# A minibinder against an anaphase-promoting complex subunit 4 WD40 domain-containing protein

The starting design was a 64-residue minibinder that laid one of its strands alongside a strand of the target, a Cyanophyceae protein containing an anaphase-promoting complex subunit 4 WD40 domain. All structures and binding effects described here were predicted by computation, and none was measured.

Target sequence, possibly one domain of the protein: MESSRRRRSFDVQWQEHLSDYITAISWSKNPNLLAACSAAGEILLWQDIEEQSFLLQSAGKSSTDCLNFSSDGQFLAAGGQDGTLRIWSMNSLG

Starting binder sequence: QENYDLEGVSALVVYFLDERGRPPIRLYRPEPDLTEAERRREARRLIAELRREQPGPLHVVVIQ

Folding the sequences together gives this model.
């Protein structure tokens, strides 16, 4: 292996695996939130993009296919292959 | 796609949709000593490199 500290001026701060391929990601700028979902139905949430993710919904039998924050970041909505719609209030988590 | 708005870029979230075996979702941050102009240039370079490394739909969220 040729030794190089880094050739890129951008570097990986963190990376995350979901249990199946990613189906959707949503980002809210203010507040700075990120959510990702998968074909297994798993949803990860970063309440601060630089911090550790939180498992909002565990993997299950059907995919989560759609994911959107409200424009003010106060709510996250998710839609699944099974036709359900789920909504979380970001202020009520925890 | 190739003309992302990189003004004020502070990070890039990079992922691939609908593909097994793809790299995980990643957050990339610039080296702290880059100027704003350098961050824009280097972000564009990174996106181009990642797109070349793997065929398929690369998606980027520009964090500003």
């Amino acid at each position: 292996m040729e030794s190089s500290r880094r050739r890129r001026s951008f570097d990986v701060q963190w990376q995350e695996h979901l249990s199946d391929y990613i189906t959707a990601i949503s980002w809210s700028k203010n507040p700075n939130l990120l959510a990702a979902c998968s074909a297994a139905g798993e949803i990860l949430l970063w309440q601060d993009i630089e911090e550790q993710s939180f498992l909002l919904q565990s993997a299950g039998k059907s995919s989560t296919d759609c994911l959107n924050f409200s424009s003010d970041g106060q709510f996250l909505a998710a839609g699944g292959q099974d036709g359900t719609l789920r909504i979380w209030s970001m202020n009520s988590l925890g | 796609q190739e003309n992302y708005d990189l003004e004020g870029v502070s990070a890039l979230v990079v992922y691939f949709l609908d593909e097994r075996g793809r790299p995980p979702i990643r957050l990339y941050r610039p080296e702290p000593d880059l100027t704003e102009a350098e961050r824009r240039r280097e972000a564009r370079r990174l996106i181009a490199e990642l797109r070349r490394e793997q065929p398929g739909p690369l998606h980027v969220v520009v964090i500003q």

Target residues are marked as such throughout; all others belong to the binder. Binder strand 2 paired with the target through backbone hydrogen bonds from Ile25, Leu27 and Arg29. Leu12, Tyr28, Pro30 and the binder's helix gathered around target Phe10, while strands 1 and 3 covered a hydrophobic surface that included target Ile22, Ile25 and Trp27.

## The ends of strand 2 and the surrounding packing

The first variant had glutamine in place of Pro23 and serine in place of Glu31. Pro23 had no stable target contact, while Glu31 lay against target Ser9, close to the like charge of target Asp11. Predicted affinity was higher, and this became the parent sequence, the base for further mutations. Gln23 hydrogen-bonded to the backbone of target Ile22, and Ser31 kept a backbone bond to target Ser9. The new bond or the removal of repulsion may have helped.

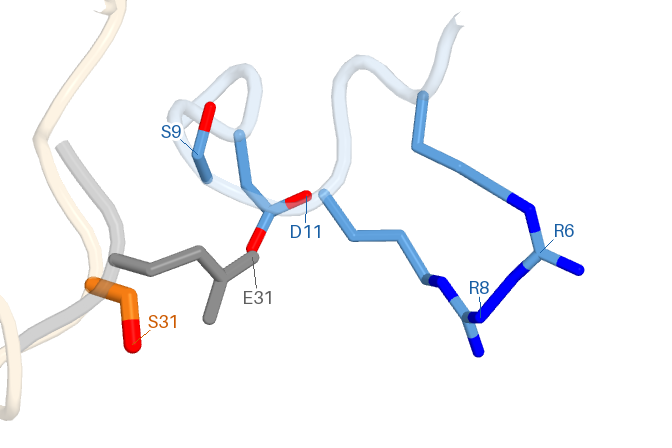
Serine in place of Glu31 near target Arg8, Ser9 and Asp11, with the old side chain gray, the new one orange and target residues blue. Dashes in these pictures mark polar contacts in a single prediction; a bond that most other predictions lack is treated as absent in the text.

Next came leucine in place of Val9, which had no consistent partner, and glycine in place of Gln23, which touched target Ile22. Predicted affinity hardly moved, and the parent sequence stayed. Leu9 reached target Phe10, while Gly23 gave up the glutamine's contacts, so a gain and a loss may have cancelled.

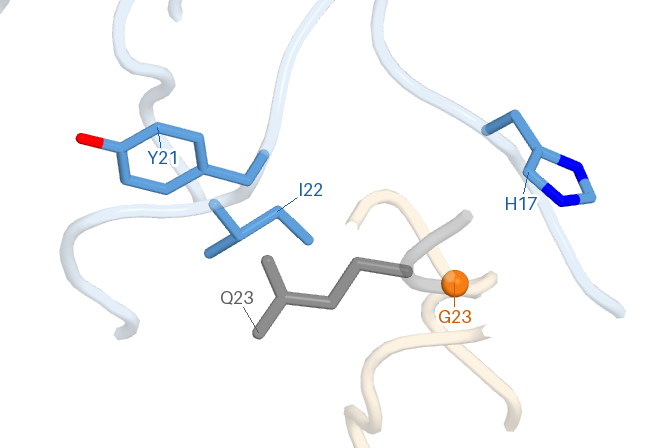
Glycine in place of Gln23, with target His17, Tyr21 and Ile22.

Aspartate in place of Glu49 was paired with leucine in place of Ile63. Glu49 had no lasting contact in the parent sequence, and Ile63 rested on target Trp27 and Ile49. With predicted affinity about level, neither mutation was kept. Leu63 touched the same two residues and Asp49 remained unengaged, as might be expected of conservative changes.

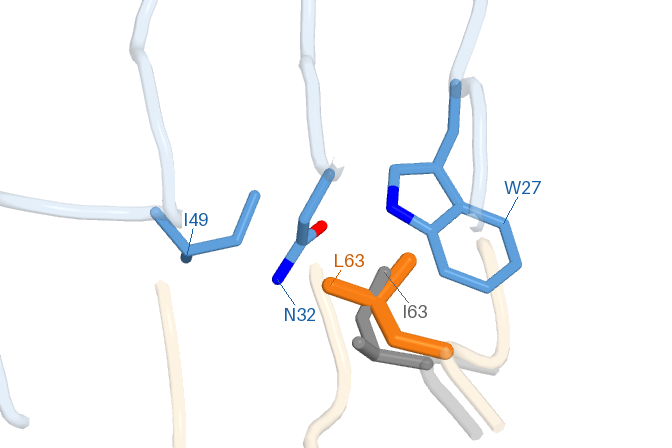
Leucine in place of Ile63, with target Trp27, Asn32 and Ile49.

Glycine in place of Ala43 removed a methyl group that sat against target Phe10. Predicted affinity was essentially unchanged, and alanine stayed. Gly43 only grazed the ring, suggesting that this small contact contributed little.

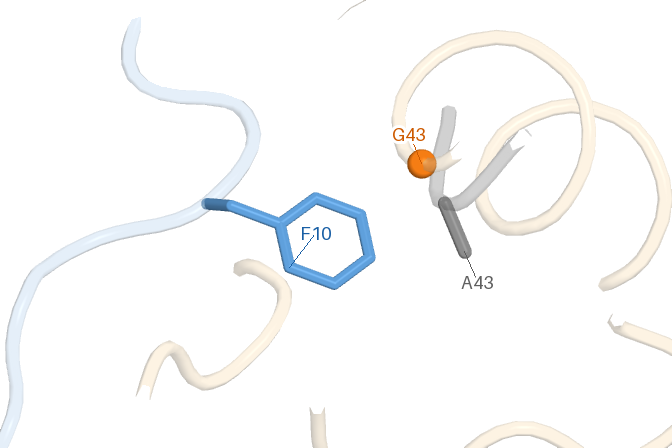
Glycine in place of Ala43, beside target Phe10.

## Strand 2 and the pocket around target Phe10

Another variant carried tyrosine in place of Arg29 and asparagine in place of Gln64. Arg29 had lain against target Gln13 and formed a salt bridge with target Glu50; Gln64 had brushed target Trp27. The pair gave higher predicted affinity and entered the parent sequence. Tyr29 traded the salt bridge for packing against target Trp27 and hydrogen bonds to target Asn32 and Asp48, while the Asn64 backbone bonded to target Lys29. A ring tipped with a hydroxyl plausibly suits this partly aromatic, partly polar site, though neither mutation was tested alone.

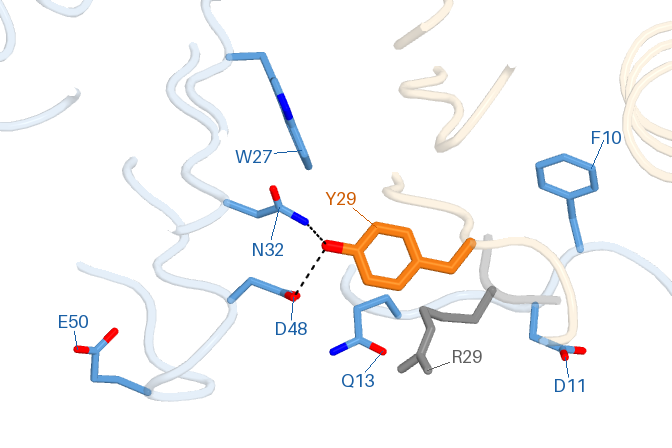
Tyrosine in place of Arg29, with target Gln13, Trp27, Asn32, Asp48 and Glu50.

Glutamine in place of Pro30 changed another neighbor of target Phe10. Predicted affinity was much lower, and proline was retained. Gln30 still touched the ring, but Glu42 no longer did. Proline's rigidity may shape this pocket in a way a flexible side chain cannot.

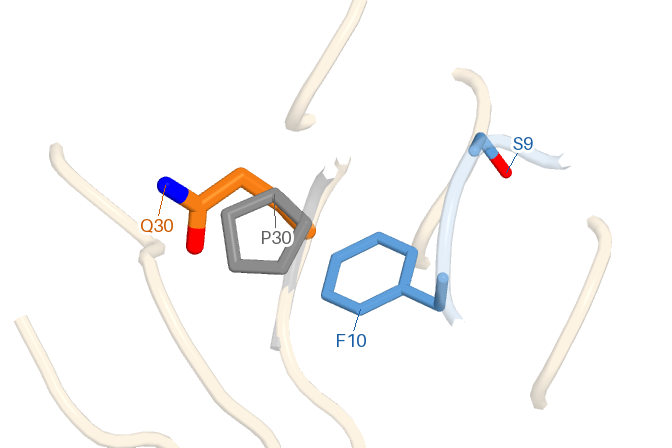
Glutamine in place of Pro30, with target Ser9 and Phe10.

Proline in place of Gln23 came with aspartate in place of Ser31. In the parent sequence, Gln23 bonded to the backbones of target Leu18 and Ile22, and Ser31 to target Ser9 and Asp11. This variant had lower predicted affinity and was dropped. Pro23, which cannot donate hydrogen bonds, lost both of the glutamine's, and Asp31 lost the bond to target Asp11 while returning a negative charge to that area. Either could explain the decline.

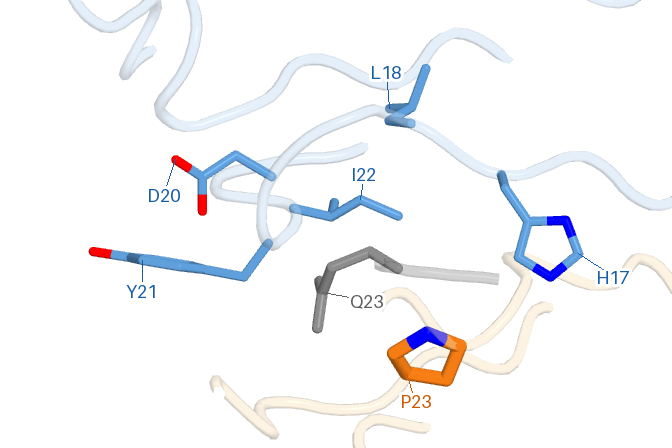
Proline in place of Gln23, with target His17, Leu18, Asp20, Tyr21 and Ile22.

Glutamate in place of Tyr29 and lysine in place of Glu42 were tried together. Tyr29 had engaged target Trp27, Asn32 and Asp48, and Glu42 target Ser9 and Phe10. Predicted affinity fell sharply, and the parent sequence stood. The variant could not be placed reliably on the target, so its contacts are unknown. Exchanging a ring for an acid near target Asp48 is one possible cause.

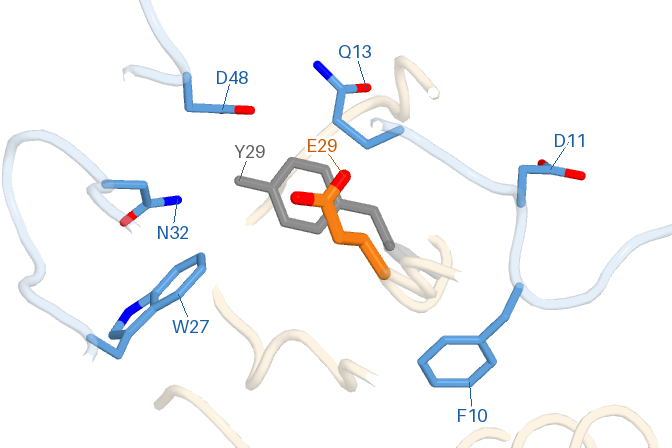
Glutamate in place of Tyr29, overlaid on the parent sequence's pose near target Trp27, Asn32 and Asp48.

Leucine in place of Tyr29 and leucine in place of Pro30 altered adjacent residues that touched target Trp27 and Phe10, respectively. The result was far lower predicted affinity, and both were discarded. Leu29 kept its backbone bond and touched target Gln13 but missed target Trp27, Asn32 and Asp48; Leu30 still met target Phe10. Losing tyrosine's reach, proline's rigidity or both probably mattered.

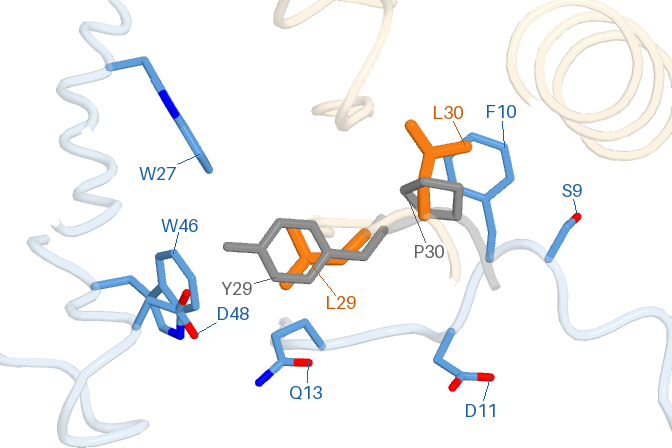
Leucines in place of Tyr29 and Pro30, with target Phe10, Gln13, Trp27 and Asp48.

Phenylalanine in place of Leu12 enlarged a side chain already touching target Phe10. Predicted affinity stayed about the same, so leucine remained. Phe12 held that contact and Arg39 joined it, but the extra aromatic surface apparently offered no advantage.

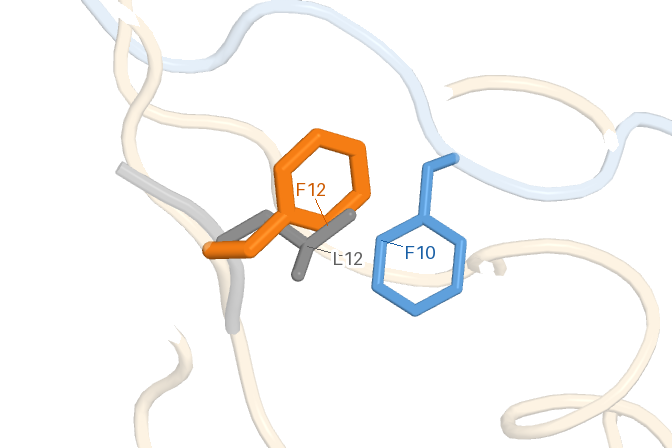
Phenylalanine in place of Leu12, beside target Phe10.

Alanine in place of Ser31 removed the hydroxyl that bonded to target Ser9 and Asp11. There was no clear change in predicted affinity, and serine stayed. Ala31 kept only the backbone bond to target Ser9, which suggests that avoiding an acid here mattered more than supplying a hydroxyl.

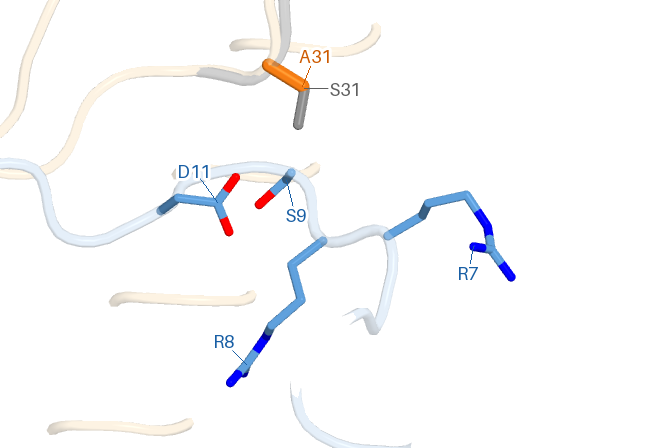
Alanine in place of Ser31, with target Arg8, Ser9 and Asp11.

## Along the paired strands and into the helix

Arginine in place of Pro24 changed a residue resting on target His17. Predicted affinity rose, and the mutation joined the parent sequence. Arg24 kept that packing and hydrogen-bonded to target Gln15 and His17, while Asp18 also gained a bond to that histidine. A long hydrogen-bond donor likely suits these polar neighbors better than proline does.

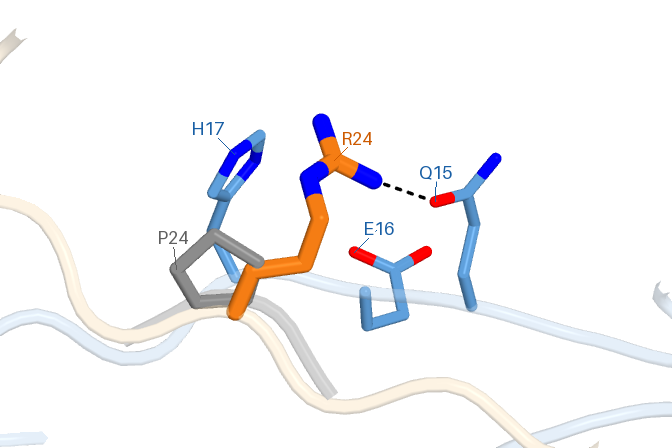
Arginine in place of Pro24, with target Gln15, Glu16 and His17.

The next variant combined phenylalanine in place of Leu27 with glutamine in place of Tyr28. Leu27 had packed against target Gln13 and Trp27, and Tyr28 along target Phe10, Asp11 and Val12. Predicted affinity was much lower, and the pair was set aside. Backbone pairing survived and Gln28 kept tyrosine's neighbors, but Phe27, Val13 and Tyr29 were all out of contact with target Trp27. Bulk at position 27 may have disturbed the packing, or position 28 may have needed its ring.

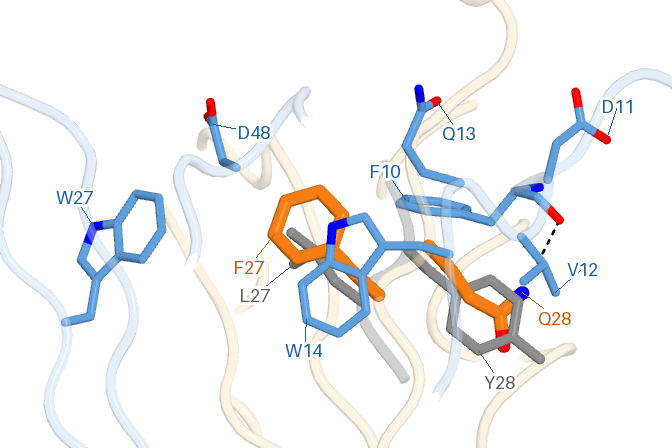
Phenylalanine in place of Leu27 and glutamine in place of Tyr28, with target Phe10, Val12, Gln13, Trp14 and Trp27.

Alanine in place of Leu27, on its own, shortened the side chain that met target Gln13 and Trp27. Leucine was retained, as predicted affinity came out lower. Ala27 preserved the backbone bonds and touched target Trp14, but both it and Val13 lost target Trp27. Alanine was probably too small to fill this hydrophobic cluster.

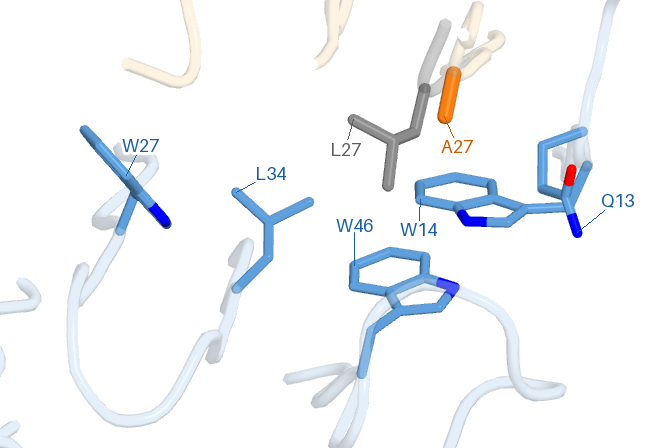
Alanine in place of Leu27, with target Gln13, Trp14 and Trp27.

Phenylalanine in place of Arg22, which touched target His17, accompanied leucine in place of Pro30, which touched target Phe10. Predicted affinity dropped steeply, and neither was adopted. Both new residues kept those partners, but Val9 and Leu12 lost target Phe10. Every variant lacking Pro30 fared similarly, which points to the proline without excluding an effect of Phe22.

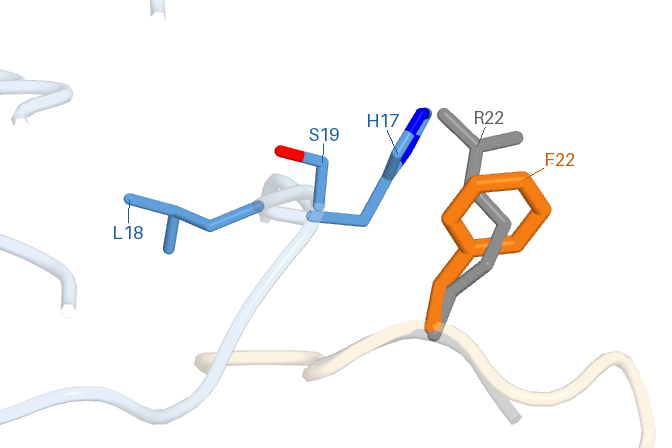
Phenylalanine in place of Arg22, with target His17, Leu18 and Ser19.

Glutamine in place of Arg39 changed a helix residue that only skimmed target Phe10. Predicted affinity was similar, leaving the parent sequence as it was. Gln39 was equally peripheral, and contact shifts elsewhere had no evident net effect.

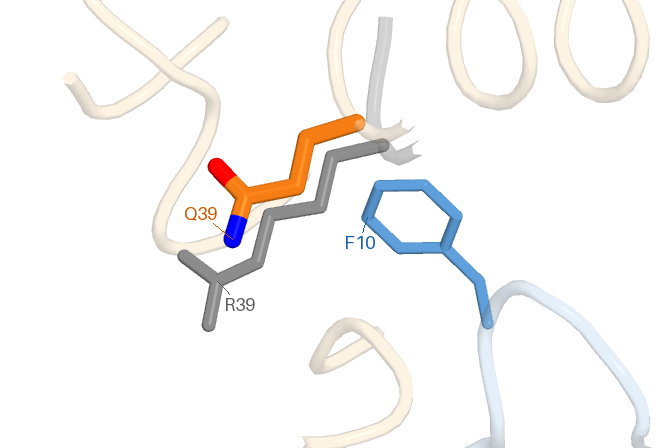
Glutamine in place of Arg39, beside target Phe10.

## The whole interface

The best design carried Gln23, Arg24, Tyr29, Ser31 and Asn64. Its complex was modelled with confidence, and its predicted affinity was far higher than that of the starting design.

Final binder sequence: QENYDLEGVSALVVYFLDERGRQRIRLYYPSPDLTEAERRREARRLIAELRREQPGPLHVVVIN

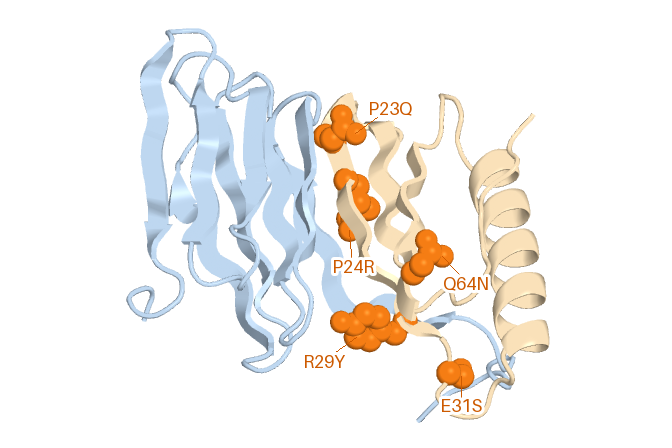
The final complex, with the target pale blue, the binder pale orange and side chains that differ from the start as orange spheres.

The predictions favored a binder that pairs its backbone along target Ser9 to Leu18 and encloses target Phe10 and Trp27. Single mutations gave the clearest support: rigid proline at position 30, medium-sized hydrophobic leucine at 27, and hydrogen-bonding arginine at 24. Paired mutations suggested tyrosines at 28 and 29, a hydrogen-bond donor such as glutamine at 23, and an uncharged residue at 31, where serine and alanine served about equally.

The predictions argued against replacing Pro30 or shrinking Leu27 and, less certainly, against acids at 29 or 31 and a bulky ring at 27. Positions 12, 39, 43, 49 and 63 tolerated the mutations tried, with no predicted gain.